# Side-chain changes at a nanobody interface with an ADF-H domain

The target is an ADF-H domain-containing protein from an unclassified Amoebophrya.

Target sequence: MSMSGVVLGDGCKELFTQMQLKHNLRYLTFEIKDKKTIVPVAQADKSKTYADFLGILPAGKPLYCLVDVPFTAKTGAETSKMVFVFWCPDDCGVKEKMLYASSKDVLRKTFTGIQCEVQANDKGDLVEADIIKKLM

Starting nanobody, numbered sequentially along the chain: QVQLQESGGGLVQPGGSLRLSCAASGSISSLFYMGWYRQDPGKGRELVALIFQLGSTTYAGSVKGRFTISRDNAKNTVYLEMSSLKPEDTAVYYCNAVKLGPIPGPESFWGQGTQVTVSS

In silico complex, binder last:
């Protein structure tokens, strides 16, 4: 279904739907397996923090991520929003970066209702306060 | 650590039925799916059926309409009801479970396998 021919693997949509409806996870991450299939590779409940999410981001490899980001809204209400993070560090191989970039639409067409997307080339692109500003 | 114990294999005539069981034990709270693969001698394992956390199922095209996967959460057991069995269903059937933890890298666990033979 993508320009690259990569497809969404079984179970990905169900995990996303569960995360979206139950608010049960801090983060959920996906990789492309065998240059063909997007598969989930990690999930973490809300005992994990945003800092824990940053800590699992691999050096030299891309990753698709859904992360729940809690914050205090301007009204004073405690809330959270789900952010789609395309982790694509600069030291990835060019072919792998292109494969992930061209396949991202498979996820975005399936993972509806996510209003915030960030492409990150290093952890400086994911400073929690900066992300929260985008959500407010 | 997840341990998987299969049972229910055997010899059956074409057109017959079998029920495979797979009991899971150990650290099973974070399982993403359980299911069945099968393997002919000298070949790789092929997917037969999966059942996911929310109860959705996936089947190989060759078994759709003949096999049904189900789960009993109280017993931590997954079942494969096989009907209308054909000689080409002859294989070792392996139970499989996959965990997704907080660090990237799914963990895959396998049973020792149970032989299913369909022959006259």
């Amino acid at each position: 279904m993508s320009m690259s021919g990569v497809v969404l693997g079984d179970g990905c949509k169900e995990l996303f739907t569960q995360m979206q409806l139950k608010h049960n996870l801090r983060y959920l991450t996906f990789e492309i397996k065998d240059k063909k299939t997007i598969v989930p590779v990690a999930q973490a409940d809300k005992s994990k923090t945003y800092a824990d999410f940053l800590g699992i981001l691999p050096a030299g490899k891309p990753l698709y991520c859904l992360v729940d980001v809690p914050f205090t809204a301007k009204t004073g209400a405690e809330t959270s929003k789900m952010v789609f993070v395309f982790w694509c560090p600069d030291d990835c191989g060019v072919k792998e970066k292109m494969l992930y970039a061209s396949s991202k639409d498979v996820l975005r067409k399936t993972f509806t209702g996510i209003q915030c997307e960030v492409q990150a080339n290093d952890k400086g692109d994911l400073v929690e306060a900066d992300i929260i500003k985008k959500l407010m | 650590q997840v341990q998987l114990q299969e049972s229910g294999g055997g010899l059956v005539q074409p057109g017959g039925s079998l029920r495979l069981s797979c009991a899971a034990s150990g650290s099973i709270s974070s399982l993403f799916y359980m299911g069945w693969y099968r393997q002919d001698p000298g070949k790789g394992r092929e997917l037969v059926a999966l059942i996911f956390q929310l109860g959705s199922t996936t089947y190989a095209g060759s078994v759709k309409g003949r096999f049904t996967i189900s789960r009993d959460n109280a017993k931590n057991t997954v079942y494969l009801e096989m009907s209308s069995l054909k000689p080409e269903d002859t294989a070792v059937y392996y139970c499989n479970a996959v965990k997704l933890g907080p660090i990237p890298g799914p963990e895959s666990f396998w049973g020792q396998g149970t032989q299913v033979t369909v022959s006259s």

All structures and effects described here are predictions from a structural model, and none has been verified by experiment.

## 1. S56A+G105N

In the binder, S56 of CDR2 hydrogen-bonds to target E14, and G105 of CDR3 makes a backbone-to-backbone hydrogen bond with target V41. In the presence of S56A+G105N, predicted binding appears unaffected, so the starting design remains the running best.

A56 rests against E14 without a hydrogen bond, and N105 only grazes V41. Neither bond seems essential, although paired changes can mask each other.

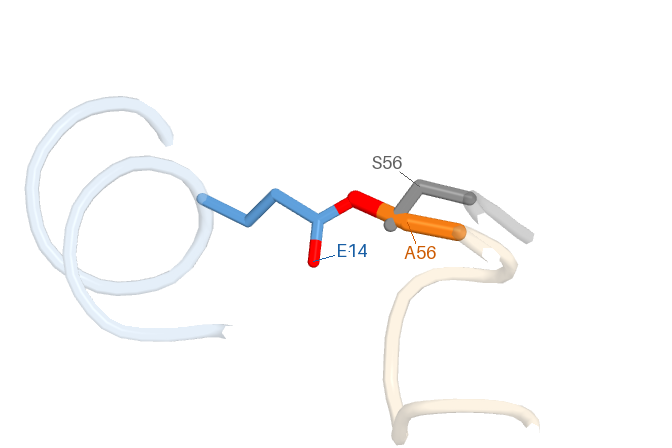
S56A beside target E14, with the old side chain in gray, the new one in orange and target residues in blue. Here and below, any dashes link polar atoms that lie close in one sampled model; the text follows the consensus of the predictions, so the two can differ.

## 2. I103V

Binder I103, in CDR3, lightly brushes target V41, A42 and I56. Adding I103V should leave predicted binding about the same, and it is not kept.

Valine makes the same faint contacts. The methyl group it lacks probably contributes little to the interface.

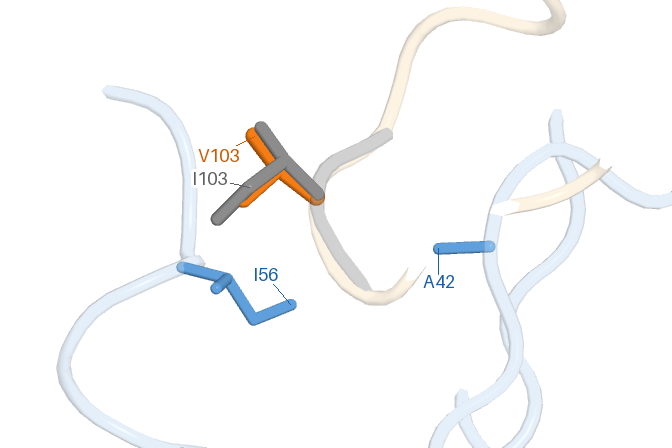
I103V with target A42 and I56.

## 3. F52Y

The ring of binder F52, in CDR2, lies against target D10 and G11. F52Y appears severely detrimental to predicted binding and is discarded.

The model cannot place this mutant on the target with confidence, so there are no new contacts to read. Tyrosine adds only a hydroxyl, which may lack room or a hydrogen-bond partner where the ring approaches the target's loop.

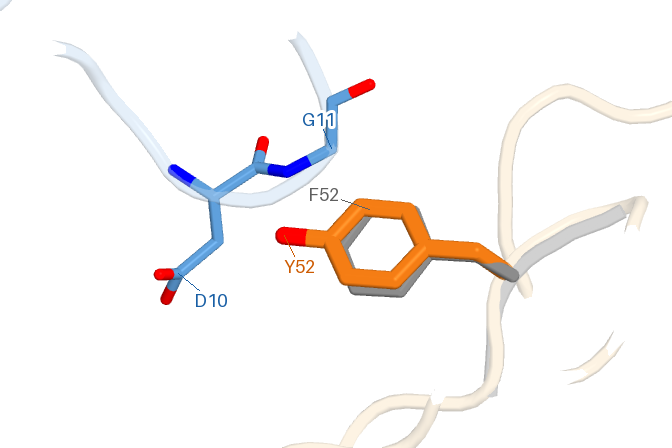
F52Y overlaid on the earlier design's pose, with target D10 and G11.

## 4. L100I

Binder L100, in CDR3, sits against target P40, V41 and Q43, a stretch of strand. In the presence of L100I, predicted binding appears greatly diminished, and leucine stays.

I100 touches P40, V41 and A42, and makes a backbone hydrogen bond to Q43. These contacts do not explain so large a loss. Isoleucine branches closer to the backbone than leucine does, which may strain the fit of CDR3.

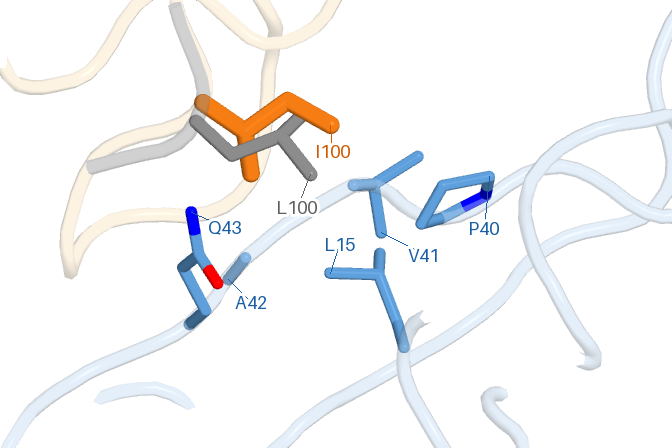
L100I among target L15, P40, V41, A42 and Q43.

## 5. L100Y

This mutant puts an aromatic ring at the same binder position, where leucine meets target P40, V41 and Q43. Adding L100Y should make predicted binding much weaker, so it is dropped.

No reliable pose emerges. Since both an isomer of leucine and a larger ring fare badly, the site probably selects for shape as well as hydrophobicity.

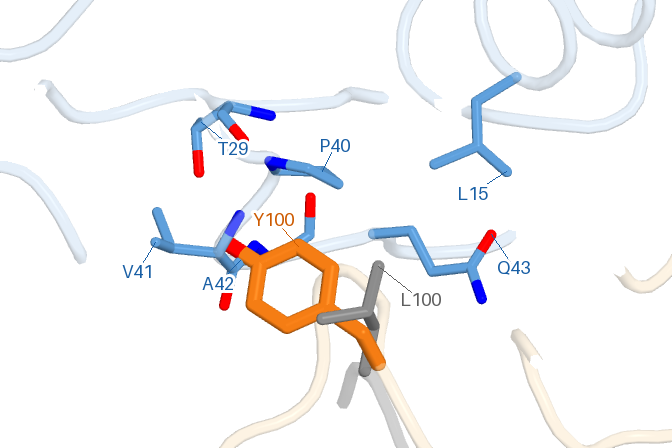
L100Y superimposed on the earlier design's pose, with target L15, T29, P40, V41, A42 and Q43.

## 6. G105R

Binder G105 has no side chain and bonds to target V41 backbone to backbone. G105R appears beneficial to predicted binding, and this mutant becomes the running best.

R105 keeps the backbone bond and shows no new contact, so the source of the gain is unclear. In particular, there is no salt bridge to credit.

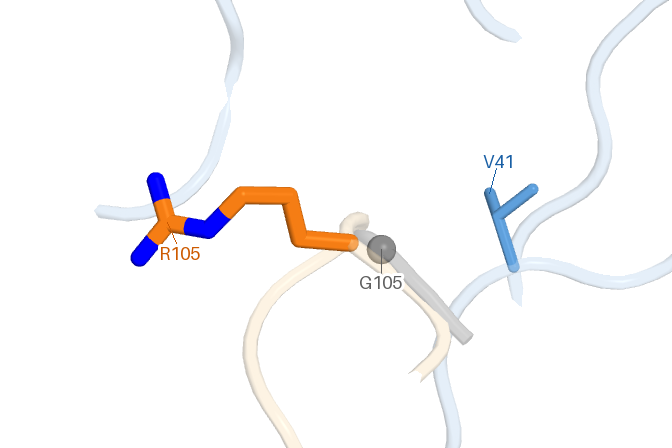
G105R next to target V41.

## 7. L54T

Binder L54, in CDR2, leans on E14 and Q18 of a target helix. In the presence of L54T, predicted binding appears diminished, and the running best is unchanged.

T54 still touches E14 but no longer reaches Q18. Glutamate and glutamine have hydrocarbon stems beneath their polar tips, and leucine probably covers these better than the shorter, more polar threonine.

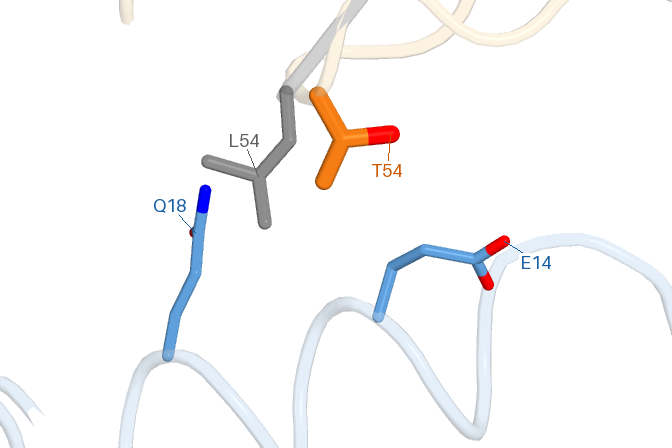
L54T with target E14 and Q18.

## 8. P102I

Binder P102, in CDR3, accepts a backbone hydrogen bond from target Y27 and rests against target K48. Adding P102I should weaken predicted binding sharply, and proline is retained.

The model finds no trustworthy placement for the mutant. Proline's ring restricts the backbone, so it may hold CDR3 in a shape that suits the target.

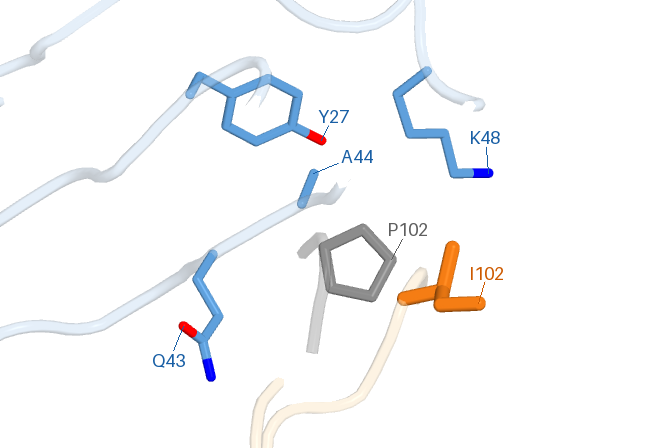
P102I laid onto the earlier design's pose, with target Y27, Q43, A44 and K48.

## 9. M34V+I103V

Binder M34, in CDR1, has no persistent contact with the target, while binder I103 skims target V41, A42 and I56. M34V+I103V appears beneficial to predicted binding, and both changes join G105R in the running best.

V34 also stays clear of the target, V103 keeps the same light contacts, and binder R105 loses its backbone bond to target V41. None of this accounts for the gain. The neutral result for I103V in mutant 2 hints at an indirect effect of V34, but that background lacked R105, and M34V is not tested alone.

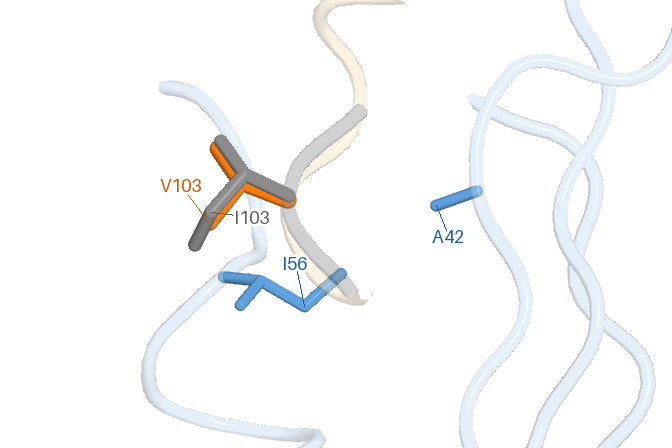
The I103V change, with target A42 and I56.

## 10. S56N

In the running best, binder S56 hydrogen-bonds to target E14 through both side chain and backbone. In the presence of S56N, modelled binding appears unaffected, so serine stays.

N56 also hydrogen-bonds to E14 and lies against it. Together with the alanine in mutant 1, this suggests a position tolerant of different small side chains.

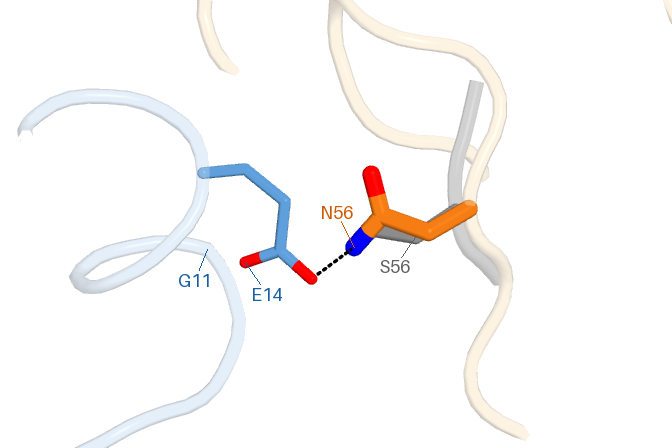
S56N with target G11 and E14.

## 11. F52L+V103I

Binder F52 covers target D10 and G11, and binder V103 is in marginal contact with target V41, A42 and I56. Adding F52L+V103I should make predicted binding weaker, and neither change is kept.

L52 touches E14 instead of D10 and G11, and binder T58 loses a hydrogen bond to target D10. I103 makes the same contacts as valine. F52L is the likelier cause, though it is not isolated. A flat ring can lie close against a glycine, which branched leucine may do less well.

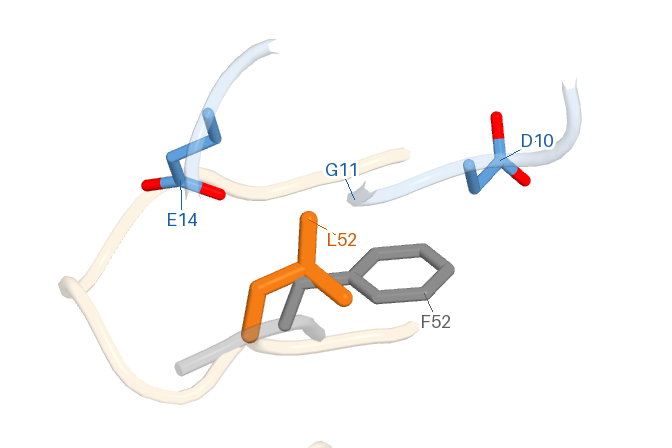
The F52L change, with target D10, G11 and E14.

## 12. P102I

P102I returns, now in a binder carrying M34V+I103V+G105R, where proline still bonds to target Y27 and touches target K48. The change appears detrimental to predicted binding and is set aside.

This time there is a pose: I102 keeps the Y27 bond and touches both A44 and K48. Losing ground despite these contacts fits the idea that proline matters for the shape of the loop.

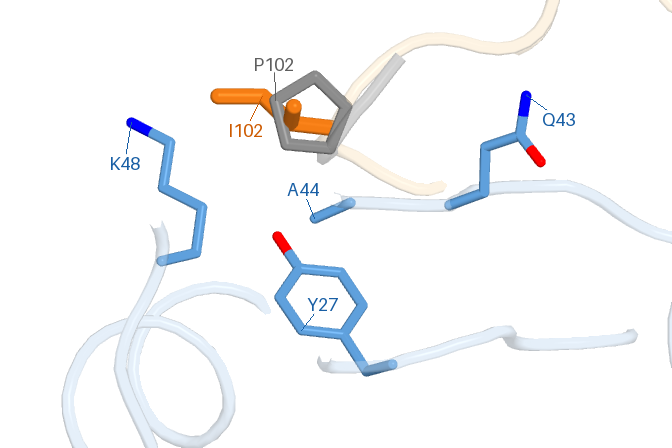
P102I with target Y27, Q43, A44 and K48.

## 13. F32T

Binder F32, in CDR1, packs against target G11, L15 and P40. In the presence of F32T, predicted binding appears enhanced, and the mutant becomes the running best.

T32 touches only L15, but the surrounding interface rearranges. Binder Y33 now hydrogen-bonds to the backbone of target D10. From the binder's framework, Y37 also hydrogen-bonds to D10, and L47 settles against it. In exchange, binder F52 and T58 give up their contacts with D10, and binder L54 leaves target E14. Removing the bulky ring probably lets the binder seat differently, with tyrosine hydroxyls offering good partners for the aspartate.

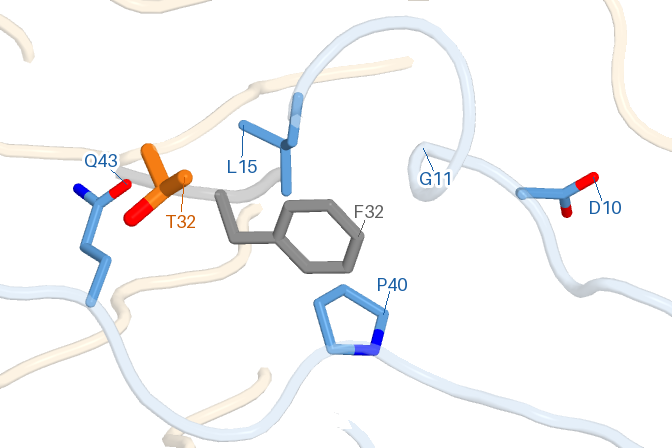
F32T with target D10, G11, L15, P40 and Q43.

## 14. R105A

Binder R105 now makes only glancing contact with target V41. Adding R105A should make little difference to predicted binding, so arginine stays.

A105 restores the backbone bond to V41, and binder Y33 gains contact with target G11. Arginine's length and charge therefore seem dispensable in this background.

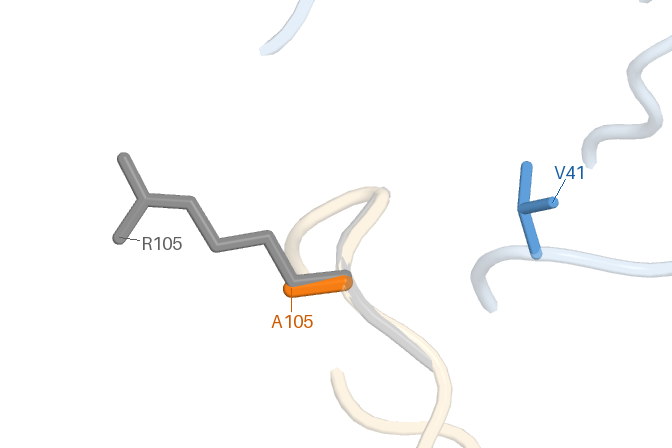
R105A next to target V41.

## 15. Y33W

Binder Y33, in CDR1, hydrogen-bonds to the backbone of target D10. Y33W appears inconsequential for predicted binding and is not adopted.

W33 lacks that bond but spreads over target D10, G11, L15 and P40, much of the surface that binder F32 once covered. Broader packing plausibly offsets the lost bond.

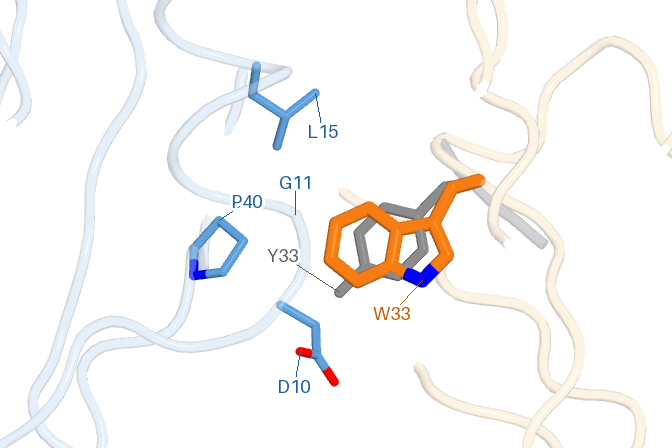
Y33W with target D10, G11, L15 and P40.

## What this target wants from a binder

The best design overall is mutant 13, carrying F32T+M34V+I103V+G105R. It is predicted to bind much better than the starting nanobody, with a confidently modelled interface.

Final sequence: QVQLQESGGGLVQPGGSLRLSCAASGSISSLTYVGWYRQDPGKGRELVALIFQLGSTTYAGSVKGRFTISRDNAKNTVYLEMSSLKPEDTAVYYCNAVKLGPVPRPESFWGQGTQVTVSS

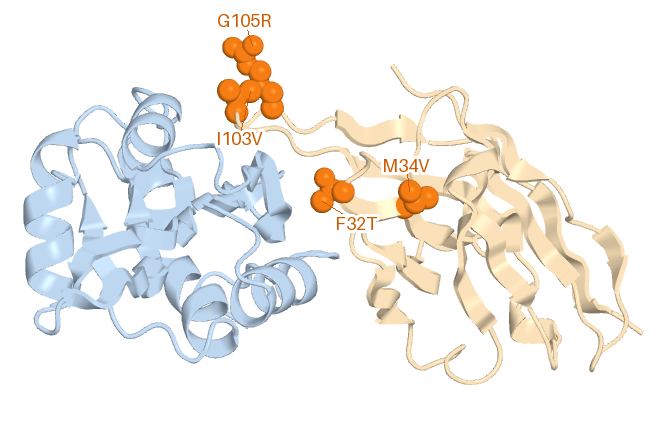
The final complex, with the target in pale blue, the binder in pale orange and side chains that differ from the start as orange spheres.

Along the target's P40–Q43 strand and nearby Y27 and K48, the predictions favor keeping the core of CDR3 intact. Binder L100 supplies a closely fitting hydrophobic side chain, G101 bonds backbone to backbone with target Q43, and P102 probably shapes the loop. Binder P104 and P106 add packing, though they and G101 are untested.

Around target D10 and the E14–Q18 helix, the predictions favor phenylalanine at binder 52, which ends up against target G11, E14 and L15, and leucine at 54 to reach target Q18. They also favor small threonine over phenylalanine at binder 32, with Y33 and Y37 then hydrogen-bonding to target D10. V34 and V103 help as a pair, for reasons the contacts leave open.

The binder has latitude at 33 (tyrosine or tryptophan), 56 (serine or asparagine) and 105 (arginine or alanine). The models argue against isoleucine or tyrosine at 100, isoleucine at 102, threonine at 54, and tyrosine or probably leucine at 52, even where the swap looks conservative or adds contacts.